# Substitutions in a minibinder against phosphoenolpyruvate guanylyltransferase

The target was phosphoenolpyruvate guanylyltransferase from Streptomyces coelicolor: MQWTLVVPVKALARAKSRLSDTADDGLRPGLALAFAQDTVAAALACPAVADVAVVTDDARAGRELAALGAGVVADEPGGGLNAALAHGAAVVRAARPESPVAALNADLPALRPAELARVLAAATQFPRAFLPDAAGIGTTLLTVAPGQELAPAFGADSRARHRASGAVELRLDAVDSVRQDVDTGGDLRSALALGVGPRTAAVAARLLIAGQ

The starting binder had 78 residues: MKIKLLESILIEEDIDDKGRKIVEIYGKFRDDDGNEFYALFAFIDDPDDNSPSKSGVLLAYDPDDGRYKAVSEKVELV

The predicted pose of the binder on its target:
Amino acid sequence: MQWTLVVPVKALARAKSRLSDTADDGLRPGLALAFAQDTVAAALACPAVADVAVVTDDARAGRELAALGAGVVADEPGGGLNAALAHGAAVVRAARPESPVAALNADLPALRPAELARVLAAATQFPRAFLPDAAGIGTTLLTVAPGQELAPAFGADSRARHRASGAVELRLDAVDSVRQDVDTGGDLRSALALGVGPRTAAVAARLLIAGQ
Amino acid sequence: MKIKLLESILIEEDIDDKGRKIVEIYGKFRDDDGNEFYALFAFIDDPDDNSPSKSGVLLAYDPDDGRYKAVSEKVELV
């Protein structure tokens, strides 16, 4: 089965405020972009993935992620995360109506293609399914079979909201790279322990040395 | 931990918000035990620092999965 992924990337200038240290506002957009680049590169390397569509209104993110081979879907101004995901899903469905669709977080710098493939394979059993994040309160991936509405409920407490919406919670071992999104410094350390892609490594090294 | 650079593959430079030069070396290194490994080593190249070695951050490259992990801080490049 060949999946189409929808990956939302919001404005880089406002990204990852909880990763700020010593007044380094210059590094936060670079970190957010690095996370997205490593996420999208890993997703494109996944054998179960036919296409990745990045939904963004940020020109830099669109250009850089397209250079990796992602398609770019223009995000509507003023919309929230879930509106962006619903829009992206509609666009990719018009192009590939027979493909299953998955919404995937853009902040998974440790994402491994083989672990993503295992999650997507498990998801084929259900009309709608989701994967909880490493913290156990959010969601990193929401899947739908062809003909099913994505109906995304990402954001605060999204594990509970996706479960309440009828999406089946995927219960898999050894897929930590698909769960470990990065929002805090602690999350970044956890992702580094799993092993991150080269774009994240470069920016993380700059963050760590700049604090000296 | 002390390391020696055996071979540089790529060197990148940037300026931090305090005007300090950050240098990133992707290369092959050797530790005091004679182990050779690939890594990213980052340090601040401060012209006012008279130290004979560079203190920095090391992210080891795992060739089996193509990823960087095992962050080590206060690593000395000699």

The site lay mainly near the target's C terminus. Helical residues L192, A201, A205, L208 and I209 formed a nonpolar surface, bordered by R189 and R206, and the loop through G195 and V196 offered exposed backbone. Target loops around R112 and D24 flanked this region. The binder met it with a β sheet, whose fifth strand ran along the G195 loop.

Every effect reported here rests on a structure prediction model's score for the interface, so structures and outcomes alike were computed, not measured. Each variant was compared with the parent sequence, meaning the best design up to that point. Substitutions always refer to the binder, and residues numbered above 78 always belong to the target.

## D14Y + F43Y + K69Y

Predicted affinity was higher with D14Y + F43Y + K69Y, which became the parent sequence. On strand 5, K69 had held a positive charge near target R112, whereas Y69 hydrogen-bonded to that arginine and lay against A193, L194 and G195. Binder Y14 reached target D24 and R206, while position 43 still only grazed I209. Relief of charge repulsion plausibly contributed, although no substitution was tested separately.

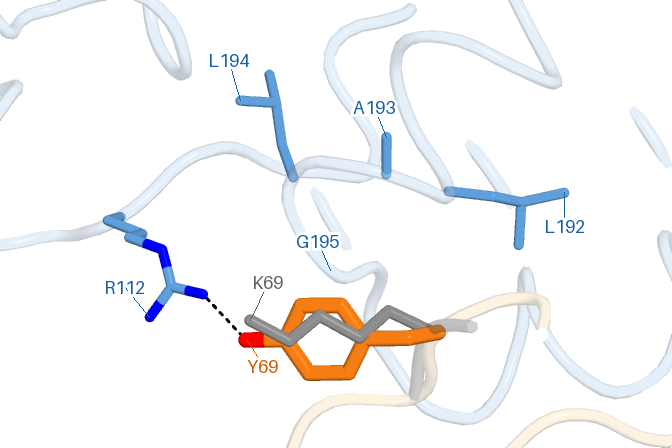
K69Y, with the old side chain in gray, the new one in orange, and target R112 and L192 to G195 in blue. These views use one predicted model apiece and draw its polar contacts as dashes; the description keeps to bonds found in a majority of the models.

## K74S

Computed binding went down with K74S, and the lysine was kept. This loop residue had only brushed target Q212, and serine made no steady contact. Binder L40 and L59 both lost their packing against A205, so the cost may have been indirect.

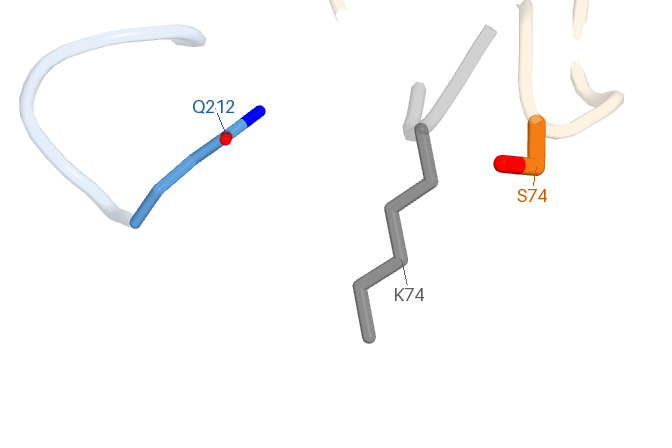
K74S beside target Q212.

## D16H

D16H left predicted affinity about the same and was not adopted. The strand 1 aspartate had skimmed target D24, while histidine rested on A210. Binder A42 gained packing as Y14 and D17 lost contacts with target D24, and these changes may have offset each other.

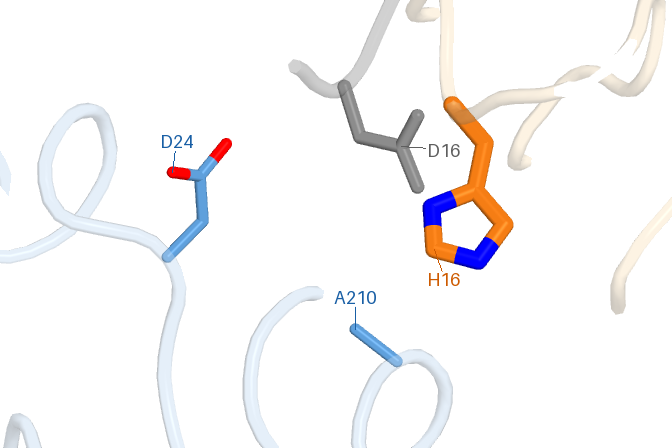
D16H with target D24 and A210.

## I44P + Y68L + K74Q

The variant I44P + Y68L + K74Q was inferior by the score and was set aside. P44 still touched target I209, and L68 preserved the backbone hydrogen bond to V196 and the packing on P198 and A201. Q74, like serine before it, had no steady partner. Proline lacks an amide hydrogen and may have disturbed strand 3, but the loss could not be assigned to one position.

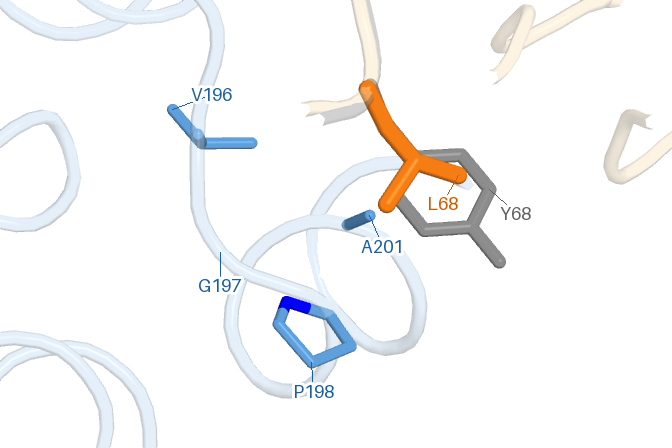
Y68L with target V196, G197, P198 and A201.

## V57L + Y69Q + E73S

With V57L + Y69Q + E73S, predicted affinity was slightly lower, and the parent sequence stood. On strand 4, L57 kept contact with target L208 but exchanged I209 for A205. Q69 bonded to the backbone of A193 in place of tyrosine's bond to R112, and S73 gave up a salt bridge with R189. Any of these could have accounted for the small decline.

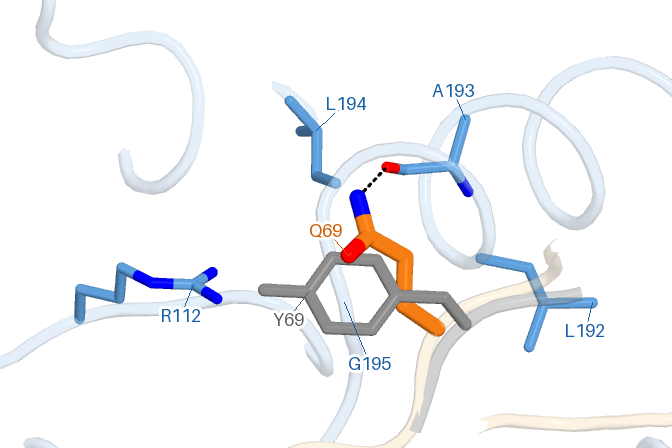
Y69Q with target R112 and L192 to G195.

## Y14I + R20N + R67L

Computed binding went down sharply for Y14I + R20N + R67L, which was discarded. In the parent sequence, Y14 had contacted target D24 and R206, R20 had grazed A210, and R67 had hydrogen-bonded to the backbone of A110, L111 and G195. The variant could not be placed on the target with confidence, so there were no reliable new contacts to explain the fall.

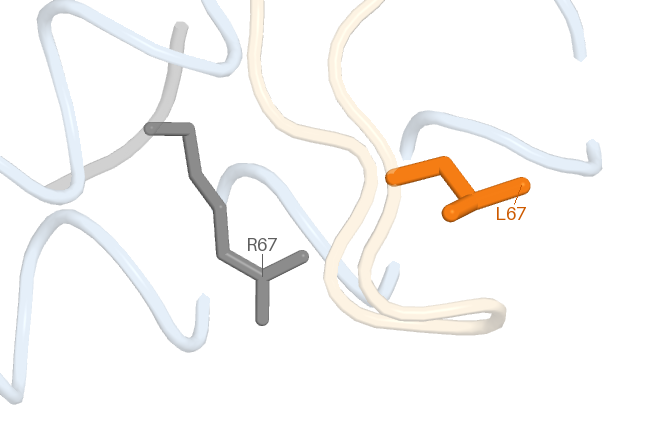
R67L, with the old binder laid onto the new pose and no target residue near enough to draw.

## A70L

A70L was predicted to be helpful and entered the parent sequence. Alanine on strand 5 had touched only target L192. Leucine spanned L192 and L208, and its backbone formed a hydrogen bond with L192. Elsewhere, binder A42 gained contact with A205, and E73 with Q212. The larger aliphatic side chain probably filled space between the target leucines, burying nonpolar surface that a methyl group could not reach.

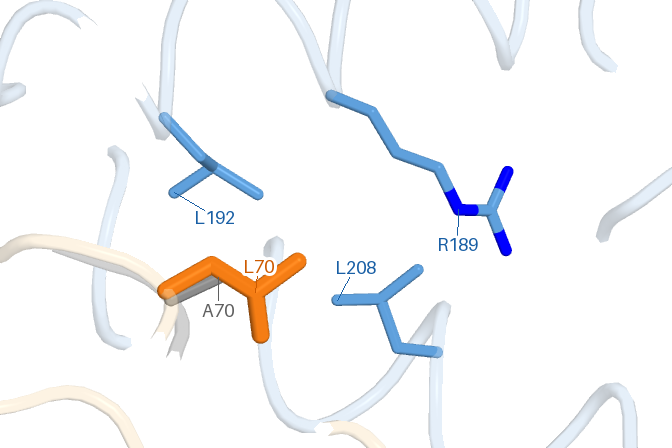
A70L with target R189, L192 and L208.

## D65N

Computed binding held steady with D65N, and the aspartate stayed. In its loop, D65 had formed a salt bridge with target R112, which the neutral amide scarcely touched. The ion pair apparently added little, as often happens where water competes for both charges.

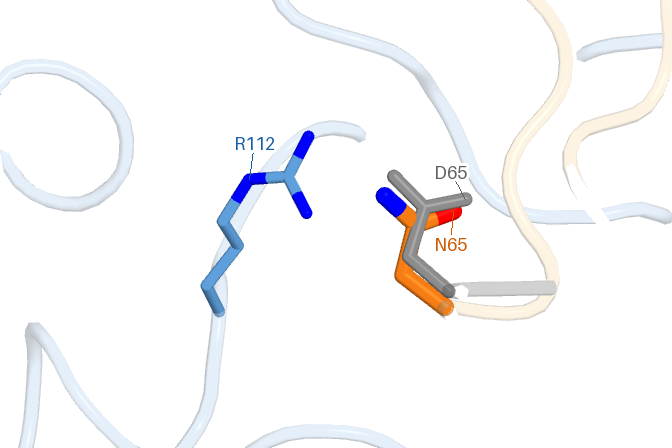
D65N beside target R112.

## Y14E + D45E + P63K

Y14E + D45E + P63K was level with the parent sequence by the score and was not carried forward. On strand 1, tyrosine's packing against target L27 and R206 gave way to a salt bridge between glutamate and R206, possibly an even trade. Binder loop positions 45 and 63 had no lasting target contact before or after.

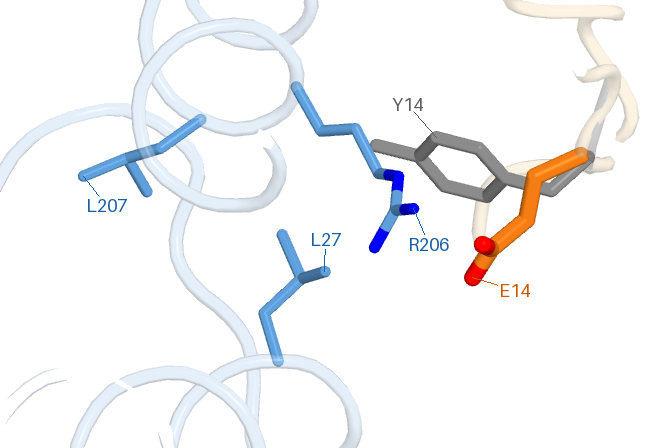
Y14E with target L27, R206 and L207.

## D16K

The charge reversal D16K was predicted to be harmless, but brought no gain and was dropped. Aspartate had lightly touched target D24 and A210, and lysine kept only the marginal contact with A210. Together with D16H, this suggested that position 16 was too peripheral for its charge to matter much.

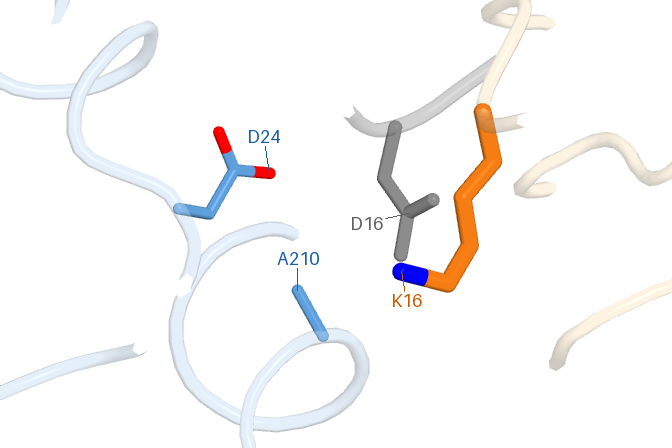
D16K with target D24 and A210.

## D17H + R67E + Y68I

Predicted affinity was far lower with D17H + R67E + Y68I, and the parent sequence was retained. E67 still lay against target R112 and G195 but lacked arginine's hydrogen bonds to the backbone. I68 kept tyrosine's contacts with V196, P198 and A201, while H17 rested on target D24 and A210. Altering adjacent residues of strand 5 may have spoiled its fit, although this variant alone could not apportion the effect.

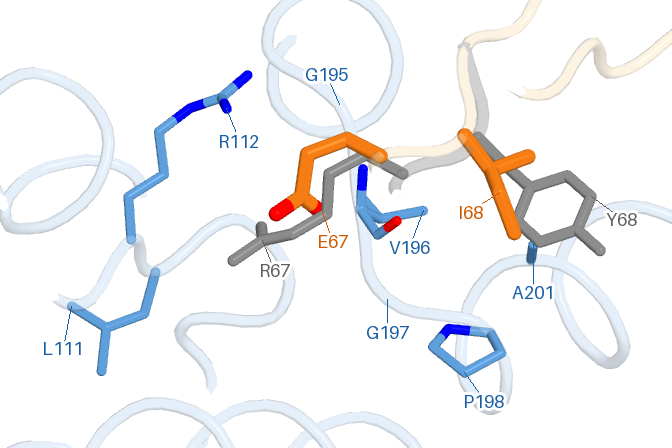
R67E + Y68I with target L111, R112, G195 to P198 and A201.

## R67M

R67M made no appreciable difference to computed binding and was not kept. Methionine lost the hydrogen bonds to the backbone of target A110, L111 and G195, yet still packed against R112, G195 and V196. It also removed a positive charge from beside R112. Either that relief balanced the lost bonds, or packing had been arginine's main contribution.

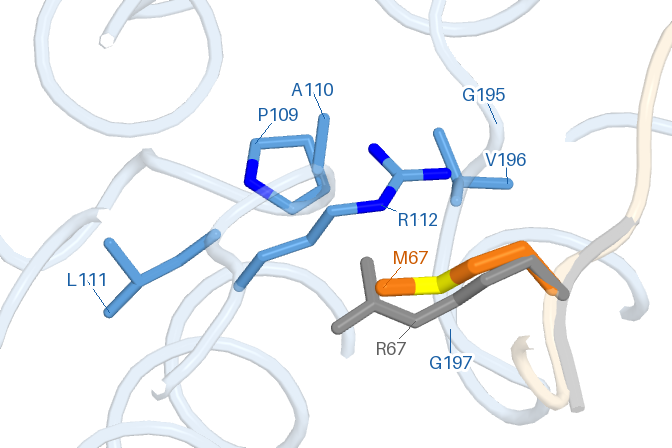
R67M with target P109 to R112 and G195 to G197.

## R67V

With R67V, predicted affinity was essentially unchanged, and arginine remained. Even this short, branched side chain maintained contact with target R112, G195 and V196, although binder Y69 lost its hydrogen bond to R112. Neither length nor positive charge therefore seemed necessary at position 67, which cautioned against blaming R67L alone for the earlier loss.

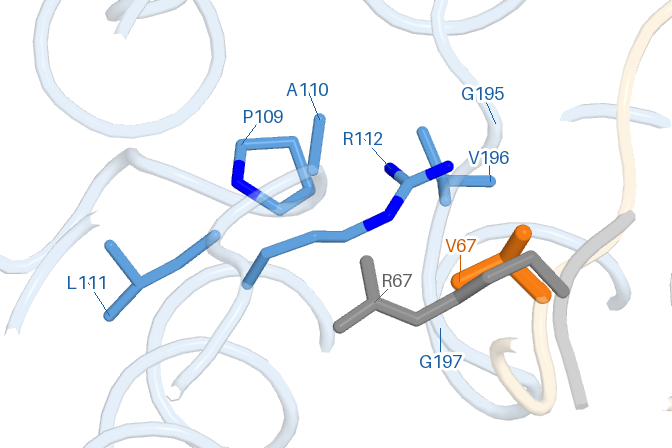
R67V with target P109 to R112 and G195 to G197.

## G56F

G56F was predicted to be harmful and was rejected. Glycine on strand 4 had barely reached target I209. Phenylalanine made a backbone hydrogen bond to Q212 but found no steady packing for its ring, while binder Y14, A42 and L59 lost contact with target L27, A205 and L192, respectively. The added bulk may have changed how the sheet was seated.

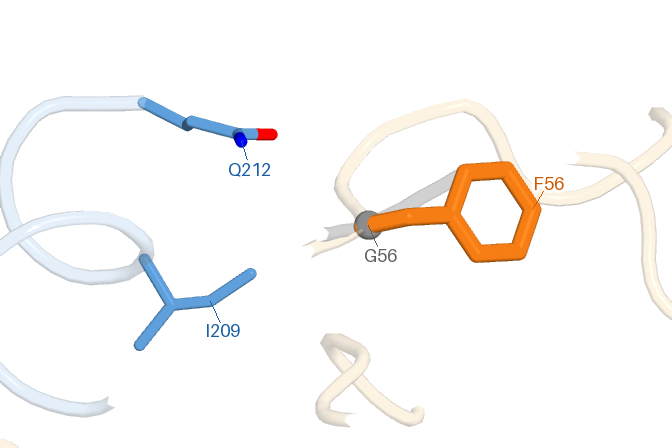
G56F with target I209 and Q212.

## D17H

On its own, D17H was neither superior nor inferior by the score, so the parent sequence stood. Histidine removed a like-charge pairing between this binder loop and target D24 and added a hydrogen bond to that residue. The seemingly favorable exchange gave no net benefit, perhaps because the loop was peripheral or because binder L70 lost its backbone bond with L192.

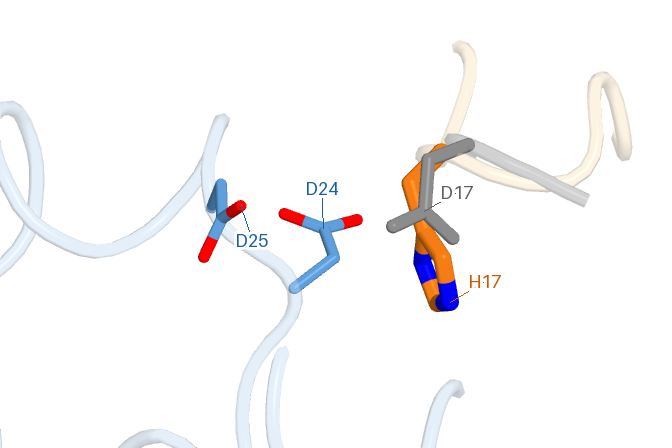
D17H with target D24 and D25.

## V57F

Computed binding went down steeply with V57F, and valine was retained. Valine on strand 4 had sat against target L208 and I209. Phenylalanine touched both and also Q212, but binder A42 lost contact with A205, and E73 lost its bond to Q212. The ring was probably too large for this space and hindered the close approach of sheet and helix.

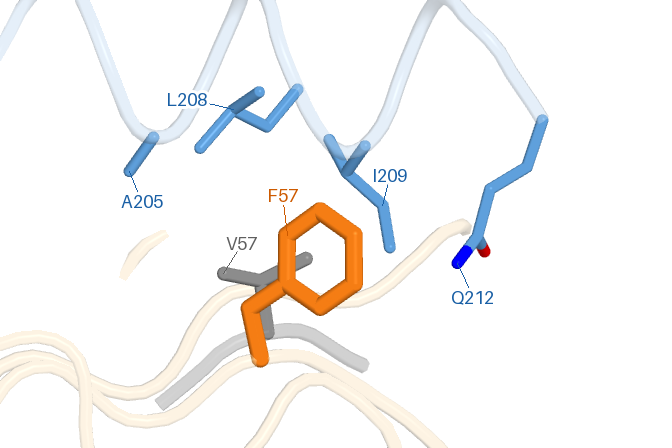
V57F with target A205, L208, I209 and Q212.

## Y14Q

Y14Q was predicted to be harmless, without enough benefit to be adopted. Glutamine kept the packing on target R206 but not on target L27, and binder D17 made new contacts with target D25 and G26. As the variant containing Y14E had suggested, an aromatic ring appeared dispensable here.

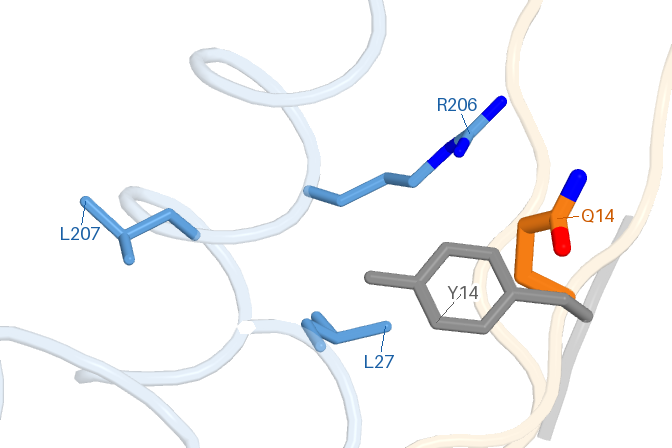
Y14Q with target L27, R206 and L207.

## R67E

Predicted affinity was lower with R67E alone, and it was not carried forward. Glutamate kept the packing on target R112, G195 and V196 and even formed a salt bridge with R112. The missing hydrogen bonds were an insufficient explanation, since methionine and valine lacked them too. More likely, a carboxylate was costly to desolvate near the backbone carbonyls that had accepted those bonds. Since D17H alone was neutral, the larger fall with D17H + R67E + Y68I pointed to an added cost from Y68I or from the combination.

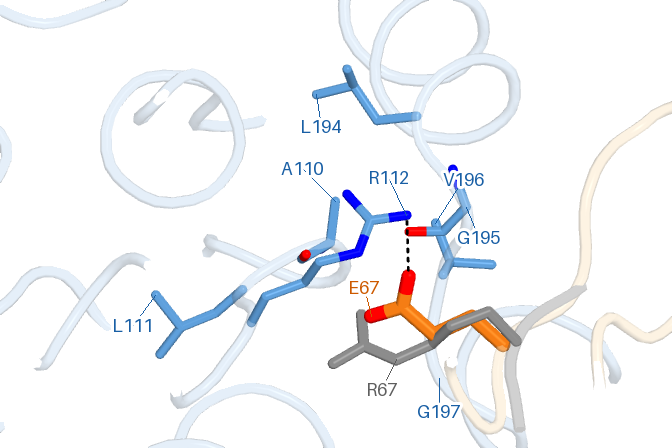
R67E with target A110 to R112 and L194 to G197.

## E24S

Computed binding went up slightly with E24S, which was incorporated. Binder E24 on strand 2 had packed against target R206 and formed a salt bridge with it, whereas serine hardly touched it. The contacts did not explain the gain, although binder E12, Y14 and I22 still engaged R206 and may have made the glutamate redundant.

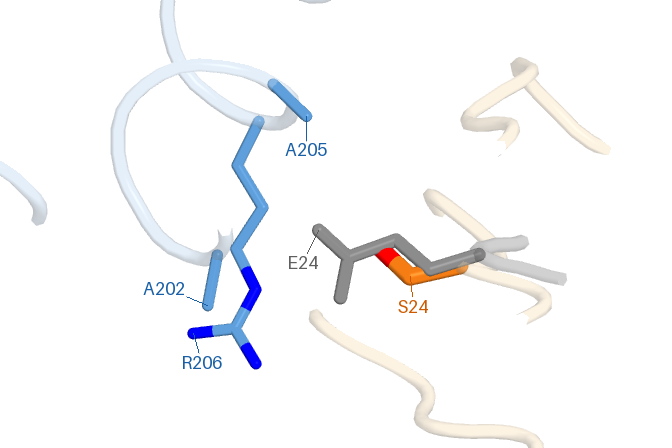
E24S with target A202, A205 and R206.

## The resulting design

The best design combined D14Y + E24S + F43Y + K69Y + A70L, and its predicted affinity was far higher than that of the starting binder.

Its sequence was: MKIKLLESILIEEYIDDKGRKIVSIYGKFRDDDGNEFYALFAYIDDPDDNSPSKSGVLLAYDPDDGRYYLVSEKVELV

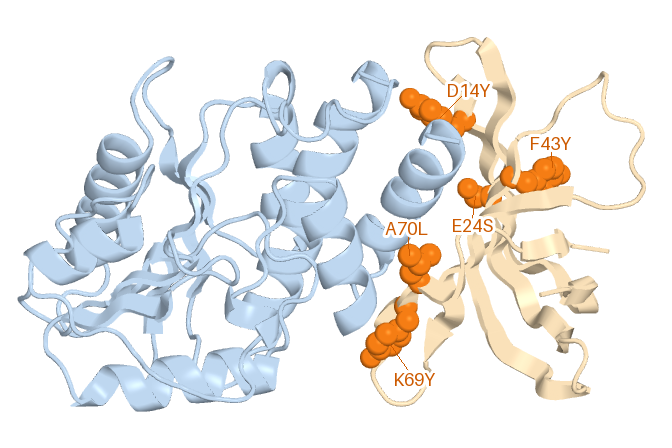
The whole final complex, with the target in pale blue, the binder in pale orange and side chains that differ from the start as orange spheres.

## What the target wanted from a binder

The predictions favored a sheet that laid closely fitted aliphatic side chains on the target's nonpolar helices. Binder I22, L40, A42, I44, V57, L59 and L70 covered target L192, A201, A205, L208 and I209. The preferred size depended on position: leucine surpassed alanine at 70, whereas phenylalanine was unfavorable at 56 and strongly so at 57.

Strand 5 carried the contact with the target loops. Y68 paired its backbone with V196 and packed on P198 and A201, and Y69 offered R112 a neutral hydrogen-bonding partner. The predictions favored designs with both tyrosines, though these positions were varied only in combinations. Position 67 accepted arginine, methionine or valine, but glutamate lowered computed binding. Lysine was preferred at 74 despite little direct contact.

Charge pairing at the rim was a poor guide to predicted affinity. Binder positions 14, 16, 17 and 65 tolerated the single substitutions tried, and serine was slightly preferred to a salt-bridging glutamate at binder position 24. Overall, the predictions favored filling the space between target L192 and L208 while avoiding bulky rings at 56 and 57, an acid at 67 and, less certainly, proline within strand 3.